# Designing a minibinder for ribosomal protein bS16

The target is small ribosomal subunit protein bS16 from Anaerolineae.

Target sequence: MVRIRLRRVGAKKQPSYRVVVAHSESPRDGRFIETIGFYNPRTDPPTVEIKAERALYWLQHGAQPSDPVVRMLRNLGIMDKFARLKAGADIETLLAELAEEKAAAEQKAALEKEAAEAEEAGPAEEVGEEVELAEAEAAEEGVPEKEDTGESSD

Starting binder: SRIEEIIREIRKLLRELRRMLREGVKVDDDVIDRLWEVVEAVEGFGKEFYELIDDVADNIPLLAMAKGVAEDDLEKFIEKLERLLERVEEAQ

Backbone model:
């Protein structure tokens, strides 16, 4: 019997975890078959990386994930895809869907970061001056502020 | 004895976890570290503890979540740790 479980790594008070596949007979900190991911529970949101193809492969072959691994797989959408895999769906289709979902999530996060940065860098106190501001800036930019004693002579 | 020391530490951890459950506060890093120390110590007692140790150890990471742990998860964890304590007490 094969299990999917978290193996602690990292420093004391700063633990992180590998997601590993191991024989159920192996000691918790002993030999394992494969590392399929990484988990840091202390970030917000938690940092979770799992190789979806490897997770589906082991789940399909009867691997038993621990409760926190089940939660991670469910949050990543992998458990939903596994249910469809068991119902006969094509694995390449499921992997393509997971890849698309990951890319969309990354794009959404990037857009939110850009929006947050734009809001911090935004000059205007509010939206209601967009047109007025543009007209005012054009007028101001058209006025040279040079104290031009030098232009004539000085 | 060593077994008695571990039993005392598990009882202390259970009291702290039950307080955190009642107060609704996050399990602190000191408790997390001490839970891992208990796991390592009890693993040294022999493979008869491995199933219960796995049940406890596999769930420690849930307690370390940045937002804290759901009450239900903490309650279930406390039950797992209580079962481990009972087994260790039987072995002394």
């Amino acid at each position: 019997m094969v299990r999917i479980r978290l193996r602690r790594v990292g420093a004391k008070k700063q633990p992180s975890y590998r997601v590993v596949v191991a024989h159920s007979e192996s000691p918790r900190d002993g030999r394992f078959i494969e590392t399929i991911g990484f988990y840091n529970p202390r970030t917000d949101p938690p940092t979770v990386e799992i190789k979806a193809e490897r997770a589906l492969y082991w789940l399909q072959h009867g691997a038993q994930p621990s409760d926190p691994v089940v939660r991670m797989l469910r949050n990543l959408g992998i458990m939903d895809k596994f249910a469809r895999l068991k119902a006969g769906a094509d694995i390449e289709t499921l992997l393509a869907e997971l890849a698309e979902e990951k890319a969309a999530a990354e794009q959404k996060a990037a857009l939110e970061k850009e929006a947050a940065e734009a809001e911090e860098a935004g000059p205007a106190e509010e939206v209601g001056e967009e047109v007025e501001l543009a007209e005012a800036e054009a007028a101001e930019e058209g006025v040279p502020e040079k104290e031009d004693t030098g232009e004539s002579s000085d | 004895s060593r077994i008695e020391e571990i039993i005392r530490e598990i009882r202390k951890l259970l009291r702290e976890l039950r307080r955190m459950l009642r107060e609704g506060v996050k399990v602190d890093d000191d408790v997390i570290d001490r839970l891992w120390e208990v796991v390592e110590a009890v693993e040294g007692f022999g493979k008869e503890f491995y199933e219960l140790i796995d049940d406890v150890a596999d769930n420690i990471p849930l307690l370390a979540m940045a937002k804290g742990v759901a009450e239900d998860d903490l309650e279930k964890f406390i039950e797992k740790l209580e079962r481990l304590l009972e087994r260790v007490e039987e072995a002394q």

None of these binders has been made or assayed; all structures and outcomes are computed predictions.

## Step 1

Problem: What does D33E do in the binder's helix 2?

Solution: The variant ranks about level with the starting design, which remains the working design. The longer glutamate rests against target Lys13, which Asp33 only grazed, but salt bridges to target Lys12 and Arg3 disappear elsewhere.

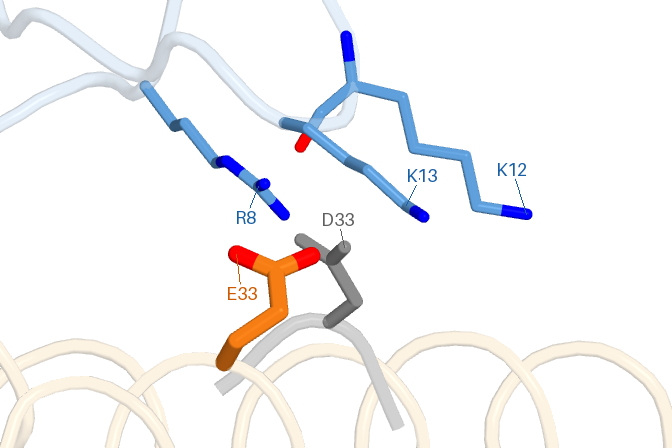
D33E near target Arg8, Lys12 and Lys13, with the old side chain gray, the new one orange and target residues blue. Each close-up shows one of several predicted models, with close polar atoms joined by dashes; the text follows the consensus of the predictions, so the two can differ.

## Step 2

Problem: How do D54T and D58V fare together in helix 3?

Solution: The pair ranks far lower and is dropped. Both aspartates formed salt bridges with target Arg5, and Asp58 also with Arg3. No reliable bound structure emerges, probably because neutral side chains cannot offset these arginines' charge.

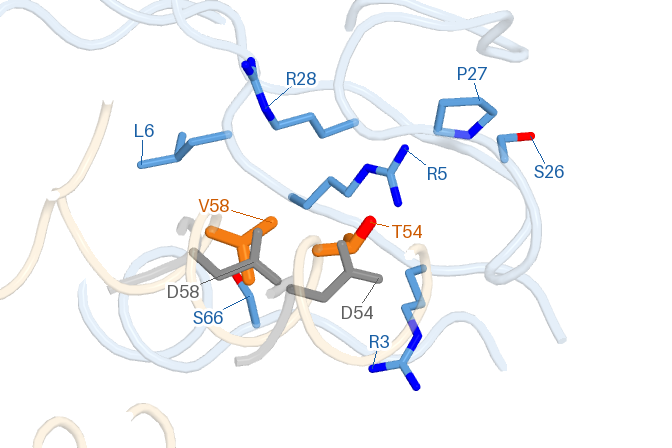
D54T and D58V beside target Arg3, Arg5, Arg28 and Ser66.

## Step 3

Problem: Does D29Q, in helix 2, make a difference?

Solution: The ranking hardly moves, so Asp29 stays. Its salt bridge with target Arg42 gives way to a glancing contact with Pro15, suggesting that the bridge contributes little.

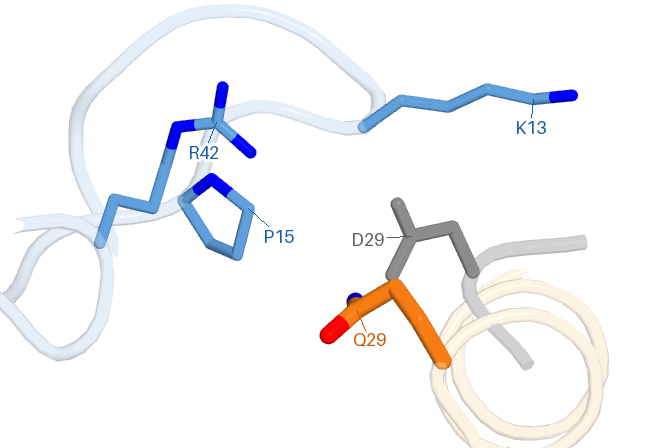
D29Q with target Lys13, Pro15 and Arg42.

## Step 4

Problem: What follows from P61V in helix 3?

Solution: It scores about the same and is not kept. Valine preserves proline's packing against target Leu6 and Tyr17 and adds Tyr39 and Pro68. Helix 2, however, trades contacts, including its salt bridge to target Arg28, which may cancel any gain.

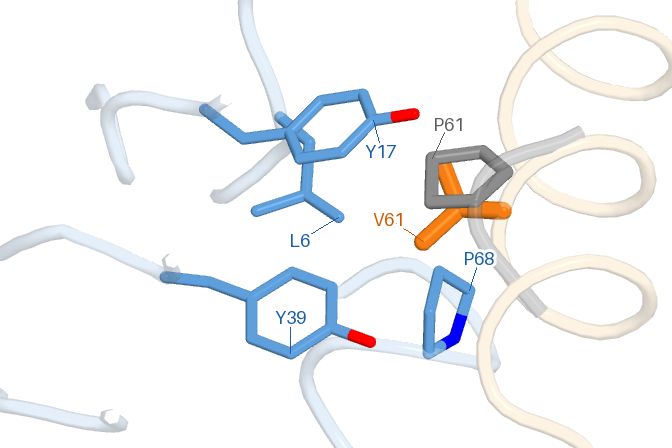
P61V among target Leu6, Tyr17, Tyr39 and Pro68.

## Step 5

Problem: How does the binder respond to D29M in helix 2?

Solution: Its rank is essentially unchanged, and the mutation is set aside. Methionine merely brushes target Pro15 and Arg42, so the aspartate's salt bridge again looks dispensable.

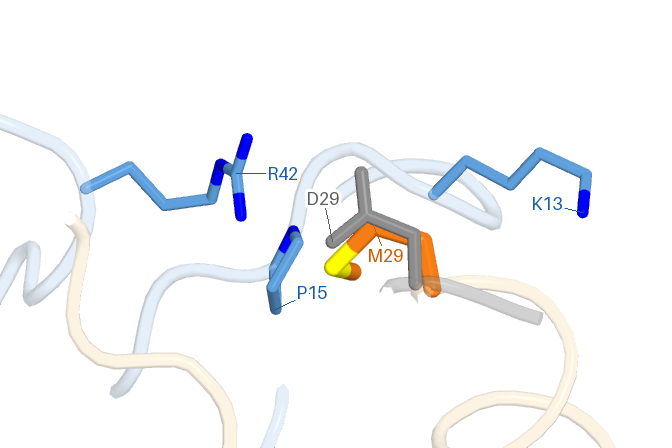
D29M near target Lys13, Pro15 and Arg42.

## Step 6

Problem: What happens with D58E and A64V in helix 3?

Solution: The pair ties roughly with the working design and is left behind. Glu58 keeps the salt bridge to target Arg5 but loses Arg3 and Ser66, and binder Asp54 loses its bridge. Val64, like alanine, only skims the target. Retaining an acid against Arg5 may explain the tolerance.

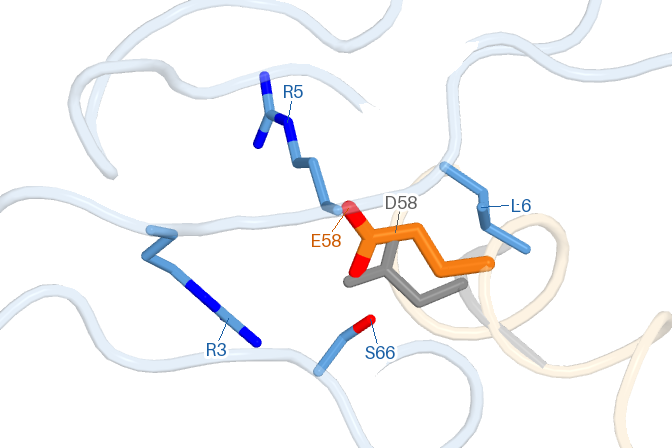
D58E with target Arg3, Arg5, Leu6 and Ser66.

## Step 7

Problem: What does M65H do in the loop after helix 3?

Solution: It ranks far higher and becomes the working design. Methionine scarcely reached target Tyr39; histidine hydrogen-bonds to it and packs against Pro41 and Pro46. A flat, polar ring seems to suit this patch by doing both jobs at once. Elsewhere, binder Glu43 swaps its salt bridge with target Arg28 for a hydrogen bond to that residue's backbone.

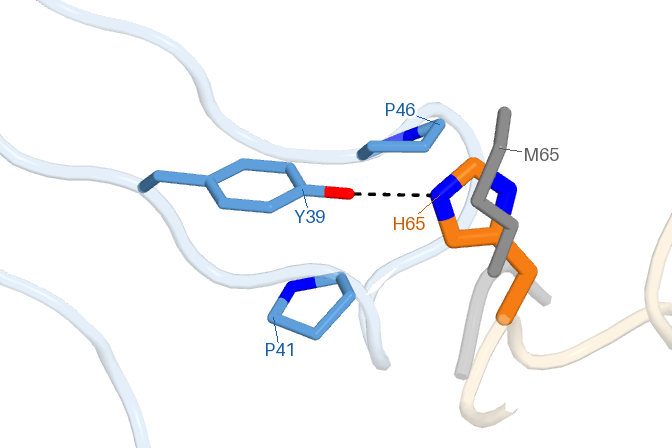
M65H beside target Tyr39, Pro41 and Pro46.

## Step 8

Problem: How does D33E in helix 2 fare alongside K80R in helix 4?

Solution: This variant scores above the working design and replaces it. Asp33 only grazed target Lys12, whereas Glu33 reaches Arg8 for a salt bridge. Arg80 keeps lysine's bridge to target Asp67. The new bridge may help, but D33E alone made no difference in step 1, so neither mutation can claim the credit.

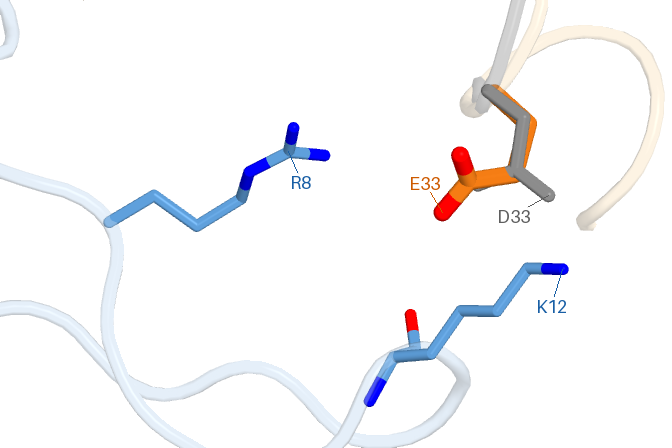
D33E with target Arg8 and Lys12.

## Step 9

Problem: What comes of R2E in helix 1, W36F in helix 2, and I53V and L62E in helix 3?

Solution: The combination ranks better, and all four carry forward. Leu62 made only slight contact; Glu62 hydrogen-bonds to target Tyr39, packs against it and Pro68, and forms a salt bridge with Arg71. Phe36 retains tryptophan's packing on target Arg8 and Tyr17, position 53 still just brushes Arg28, and position 2 has no lasting contact. Glu62 is the likeliest contributor, though it is not tested alone.

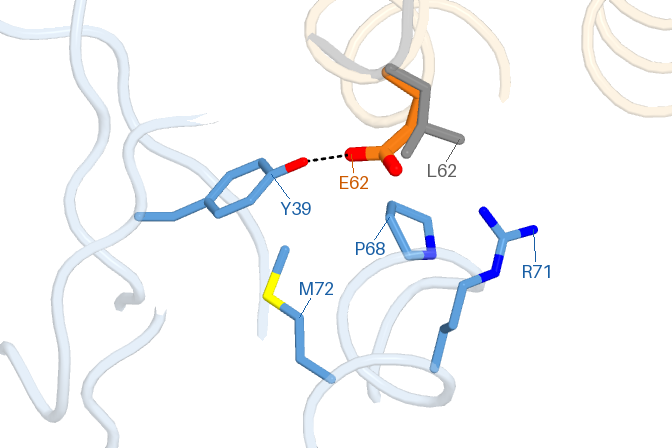
L62E among target Tyr39, Pro68, Arg71 and Met72.

## Step 10

Problem: What is the effect of D54K and E62R in helix 3?

Solution: The variant scores far below the working design and is discarded. Asp54 paired with target Arg3, Arg5 and Arg28, and Glu62 with Arg71. Reversing both charges presumably turns attraction into repulsion, and the model finds no convincing placement for the binder.

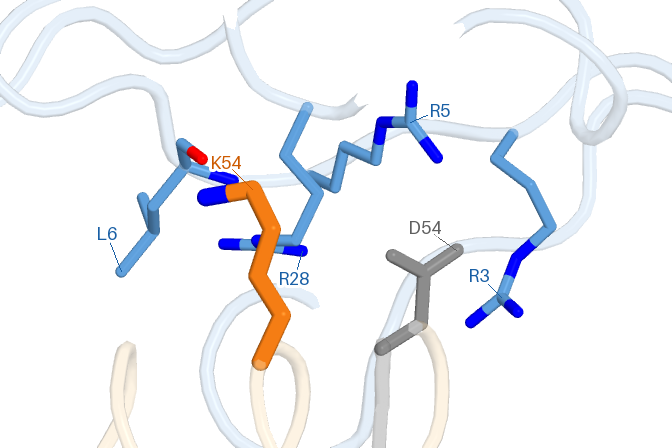
D54K overlaid on the earlier design's pose, near target Arg3, Arg5 and Arg28.

## Step 11

Problem: How do I32Q in helix 2 and R80H in helix 4 compare with the working design?

Solution: They rank lower and are not adopted. Gln32 loses isoleucine's faint contact with target Arg42. Histidine, shorter than arginine and mostly uncharged, gives up the salt bridge to target Asp67, a plausible cost. Binder Asp54 also loses its bridge to target Arg3.

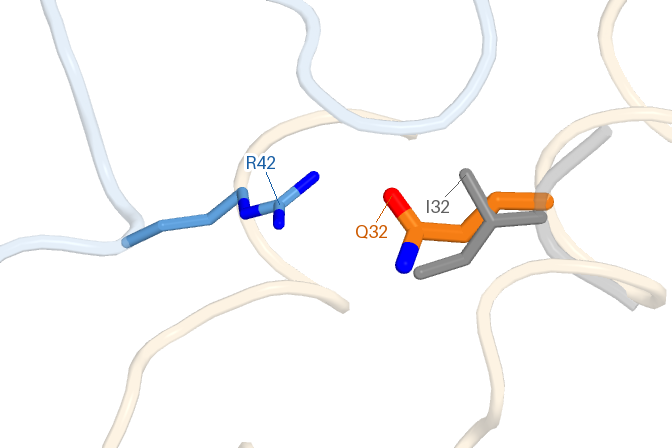
I32Q near target Arg42.

## Step 12

Problem: What do F36L and E40K in helix 2 do together with N59L and P61K in helix 3?

Solution: The set ranks far worse and is rejected. No dependable complex is predicted. Binder Phe36, Asn59 and Pro61 had packed against target Arg8, Tyr17, Pro68 and Leu6. Disturbing that fit while bringing two lysines toward an arginine-rich face may outweigh removing Glu40's like-charge encounter with target Asp29.

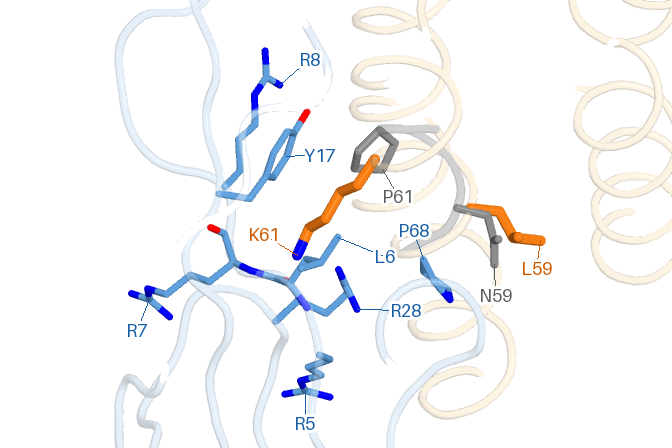
P61K and N59L overlaid on the earlier design's pose, near target Leu6, Tyr17 and Pro68.

## Step 13

Problem: Does D29N in helix 2 change the ranking?

Solution: It scores on a par with the working design, which stands. Asparagine replaces the salt bridge to target Arg42 with a hydrogen bond. As with glutamine and methionine, losing this charge appears harmless.

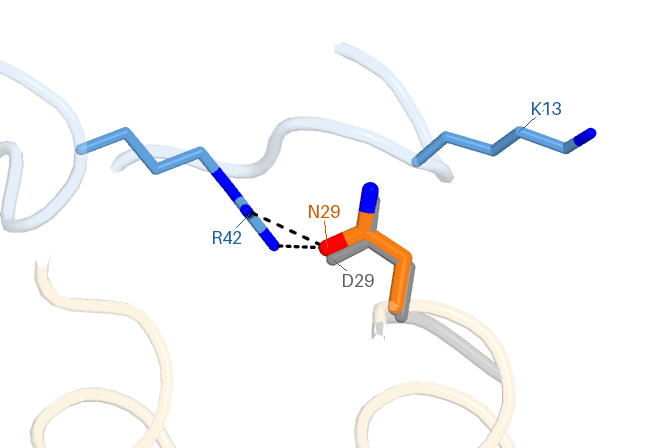
D29N with target Lys13 and Arg42.

## Step 14

Problem: How do E40D and E43K in helix 2, D54N in helix 3 and A66V in the following loop perform?

Solution: Together they rank far lower, and none is kept. Asn54 still lies against target Arg5 but forfeits the bridges to Arg3, Arg5 and Arg28. Lys43 loses glutamate's packing on target Pro27 and its hydrogen bond to the Arg28 backbone. Asp40 has no steady contact, while Val66 gains packing against target Arg42 and Asp44. The lost acids are the likeliest cause.

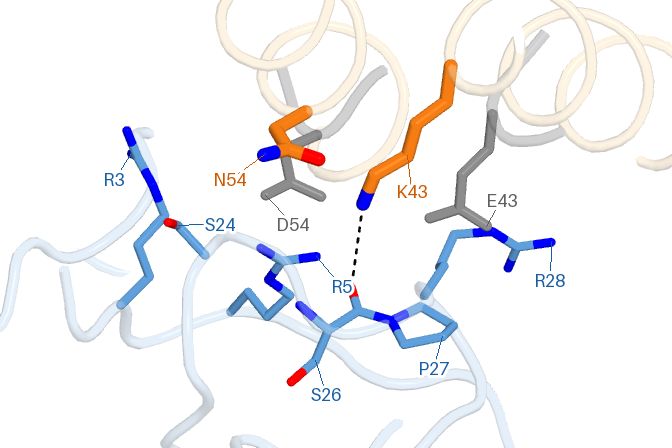
D54N and E43K beside target Arg3, Arg5, Pro27 and Arg28.

## Step 15

Problem: What does P61R do on its own in helix 3?

Solution: It ranks far worse, so proline stays. The prediction yields no trustworthy binding arrangement. Since valine was tolerated earlier, the site against target Leu6 and Tyr17 probably needs a compact nonpolar side chain rather than a long, charged one.

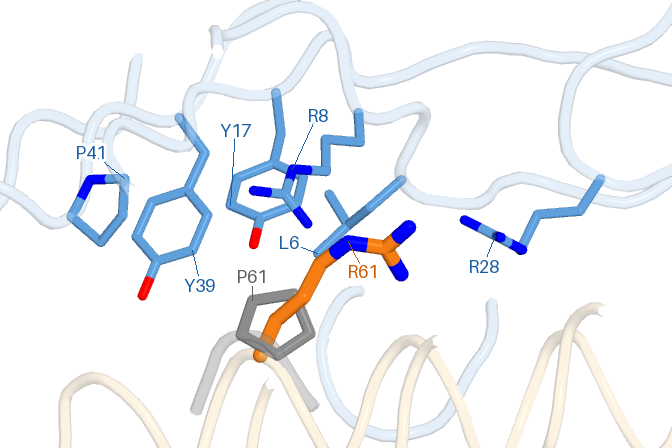
P61R among target Leu6, Arg8, Tyr17 and Arg28.

## Step 16

Problem: What results from E33D in helix 2, K47D and A57G in helix 3, and K67L in the following loop?

Solution: The variant scores far below the working design and is abandoned. Its position on the target is uncertain. Binder Glu33 and Lys67 had formed salt bridges with target Arg8 and Asp44, Ala57 packed against Arg28, and Lys47 grazed Glu25. Glycine may also loosen the helix, but the causes cannot be separated.

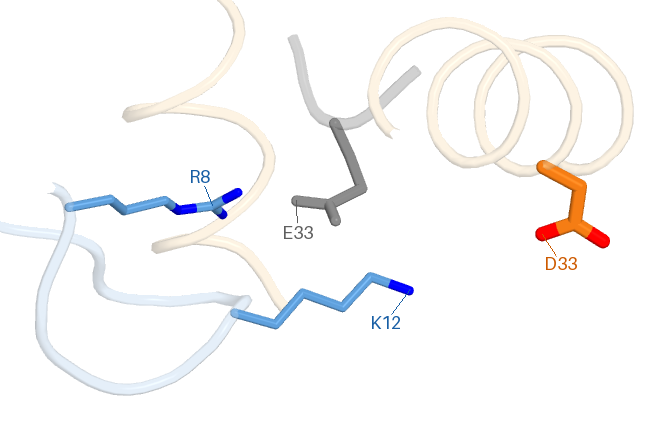
E33D overlaid on the earlier design's pose, near target Arg8 and Lys12.

## Step 17

Problem: How does R80P fare in helix 4?

Solution: It ranks lower, and Arg80 is retained. Proline loses the salt bridge to target Asp67 and may distort the helix. Bridges to target Arg8 and Arg42 also vanish, despite new packing against Met1, Arg3 and Glu25.

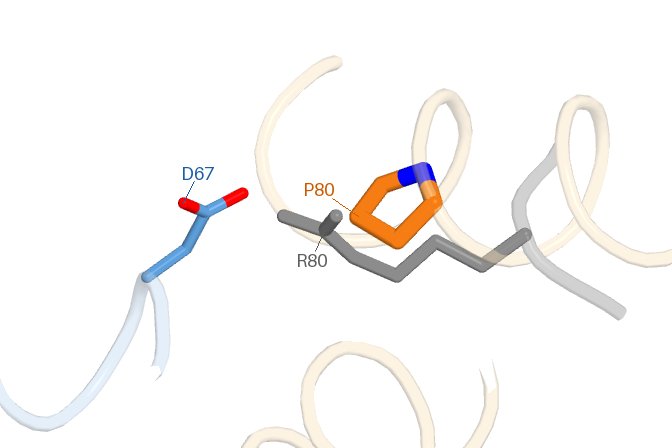
R80P near target Asp67.

## What the target wants

The best design comes from step 9. It carries R2E, D33E, W36F, I53V, L62E, M65H and K80R, ranks far above the start, and has a confidently predicted interface.

Final binder: SEIEEIIREIRKLLRELRRMLREGVKVDDDVIERLFEVVEAVEGFGKEFYELVDDVADNIPELAHAKGVAEDDLEKFIERLERLLERVEEAQ

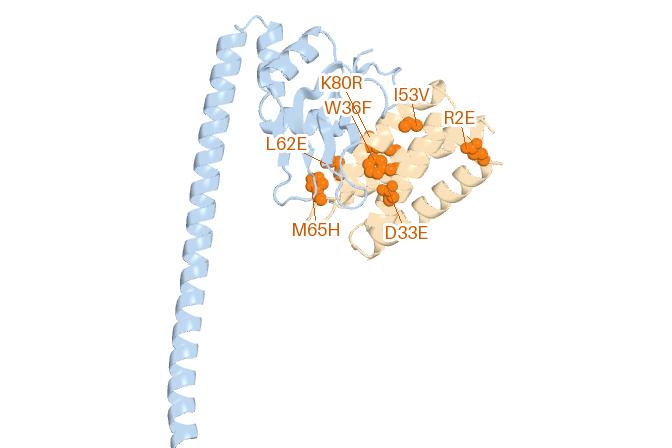
The final complex, with the target pale blue, the binder pale orange and side chains that differ from the start as orange spheres.

The predictions favor acids facing the target's arginines: binder Asp54 and Asp58 at the Arg3, Arg5 and Arg28 cluster, Glu62 at Arg71, and Glu33 at Arg8. They also favor positive side chains at binder positions 80 and 67, opposite target Asp67 and Asp44, though position 67 is never varied alone.

The clearest single gain is binder His65, against target Tyr39 and Pro41. Binder position 61 suits a compact nonpolar residue against target Leu6 and Tyr17, while an aromatic ring at 36 covers target Arg8 and Tyr17. Binder position 29 is permissive.

The modelled results argue against stripping the acids from helix 3, pointing positive charges at the target's arginines, putting a long basic side chain at position 61, or placing proline at position 80.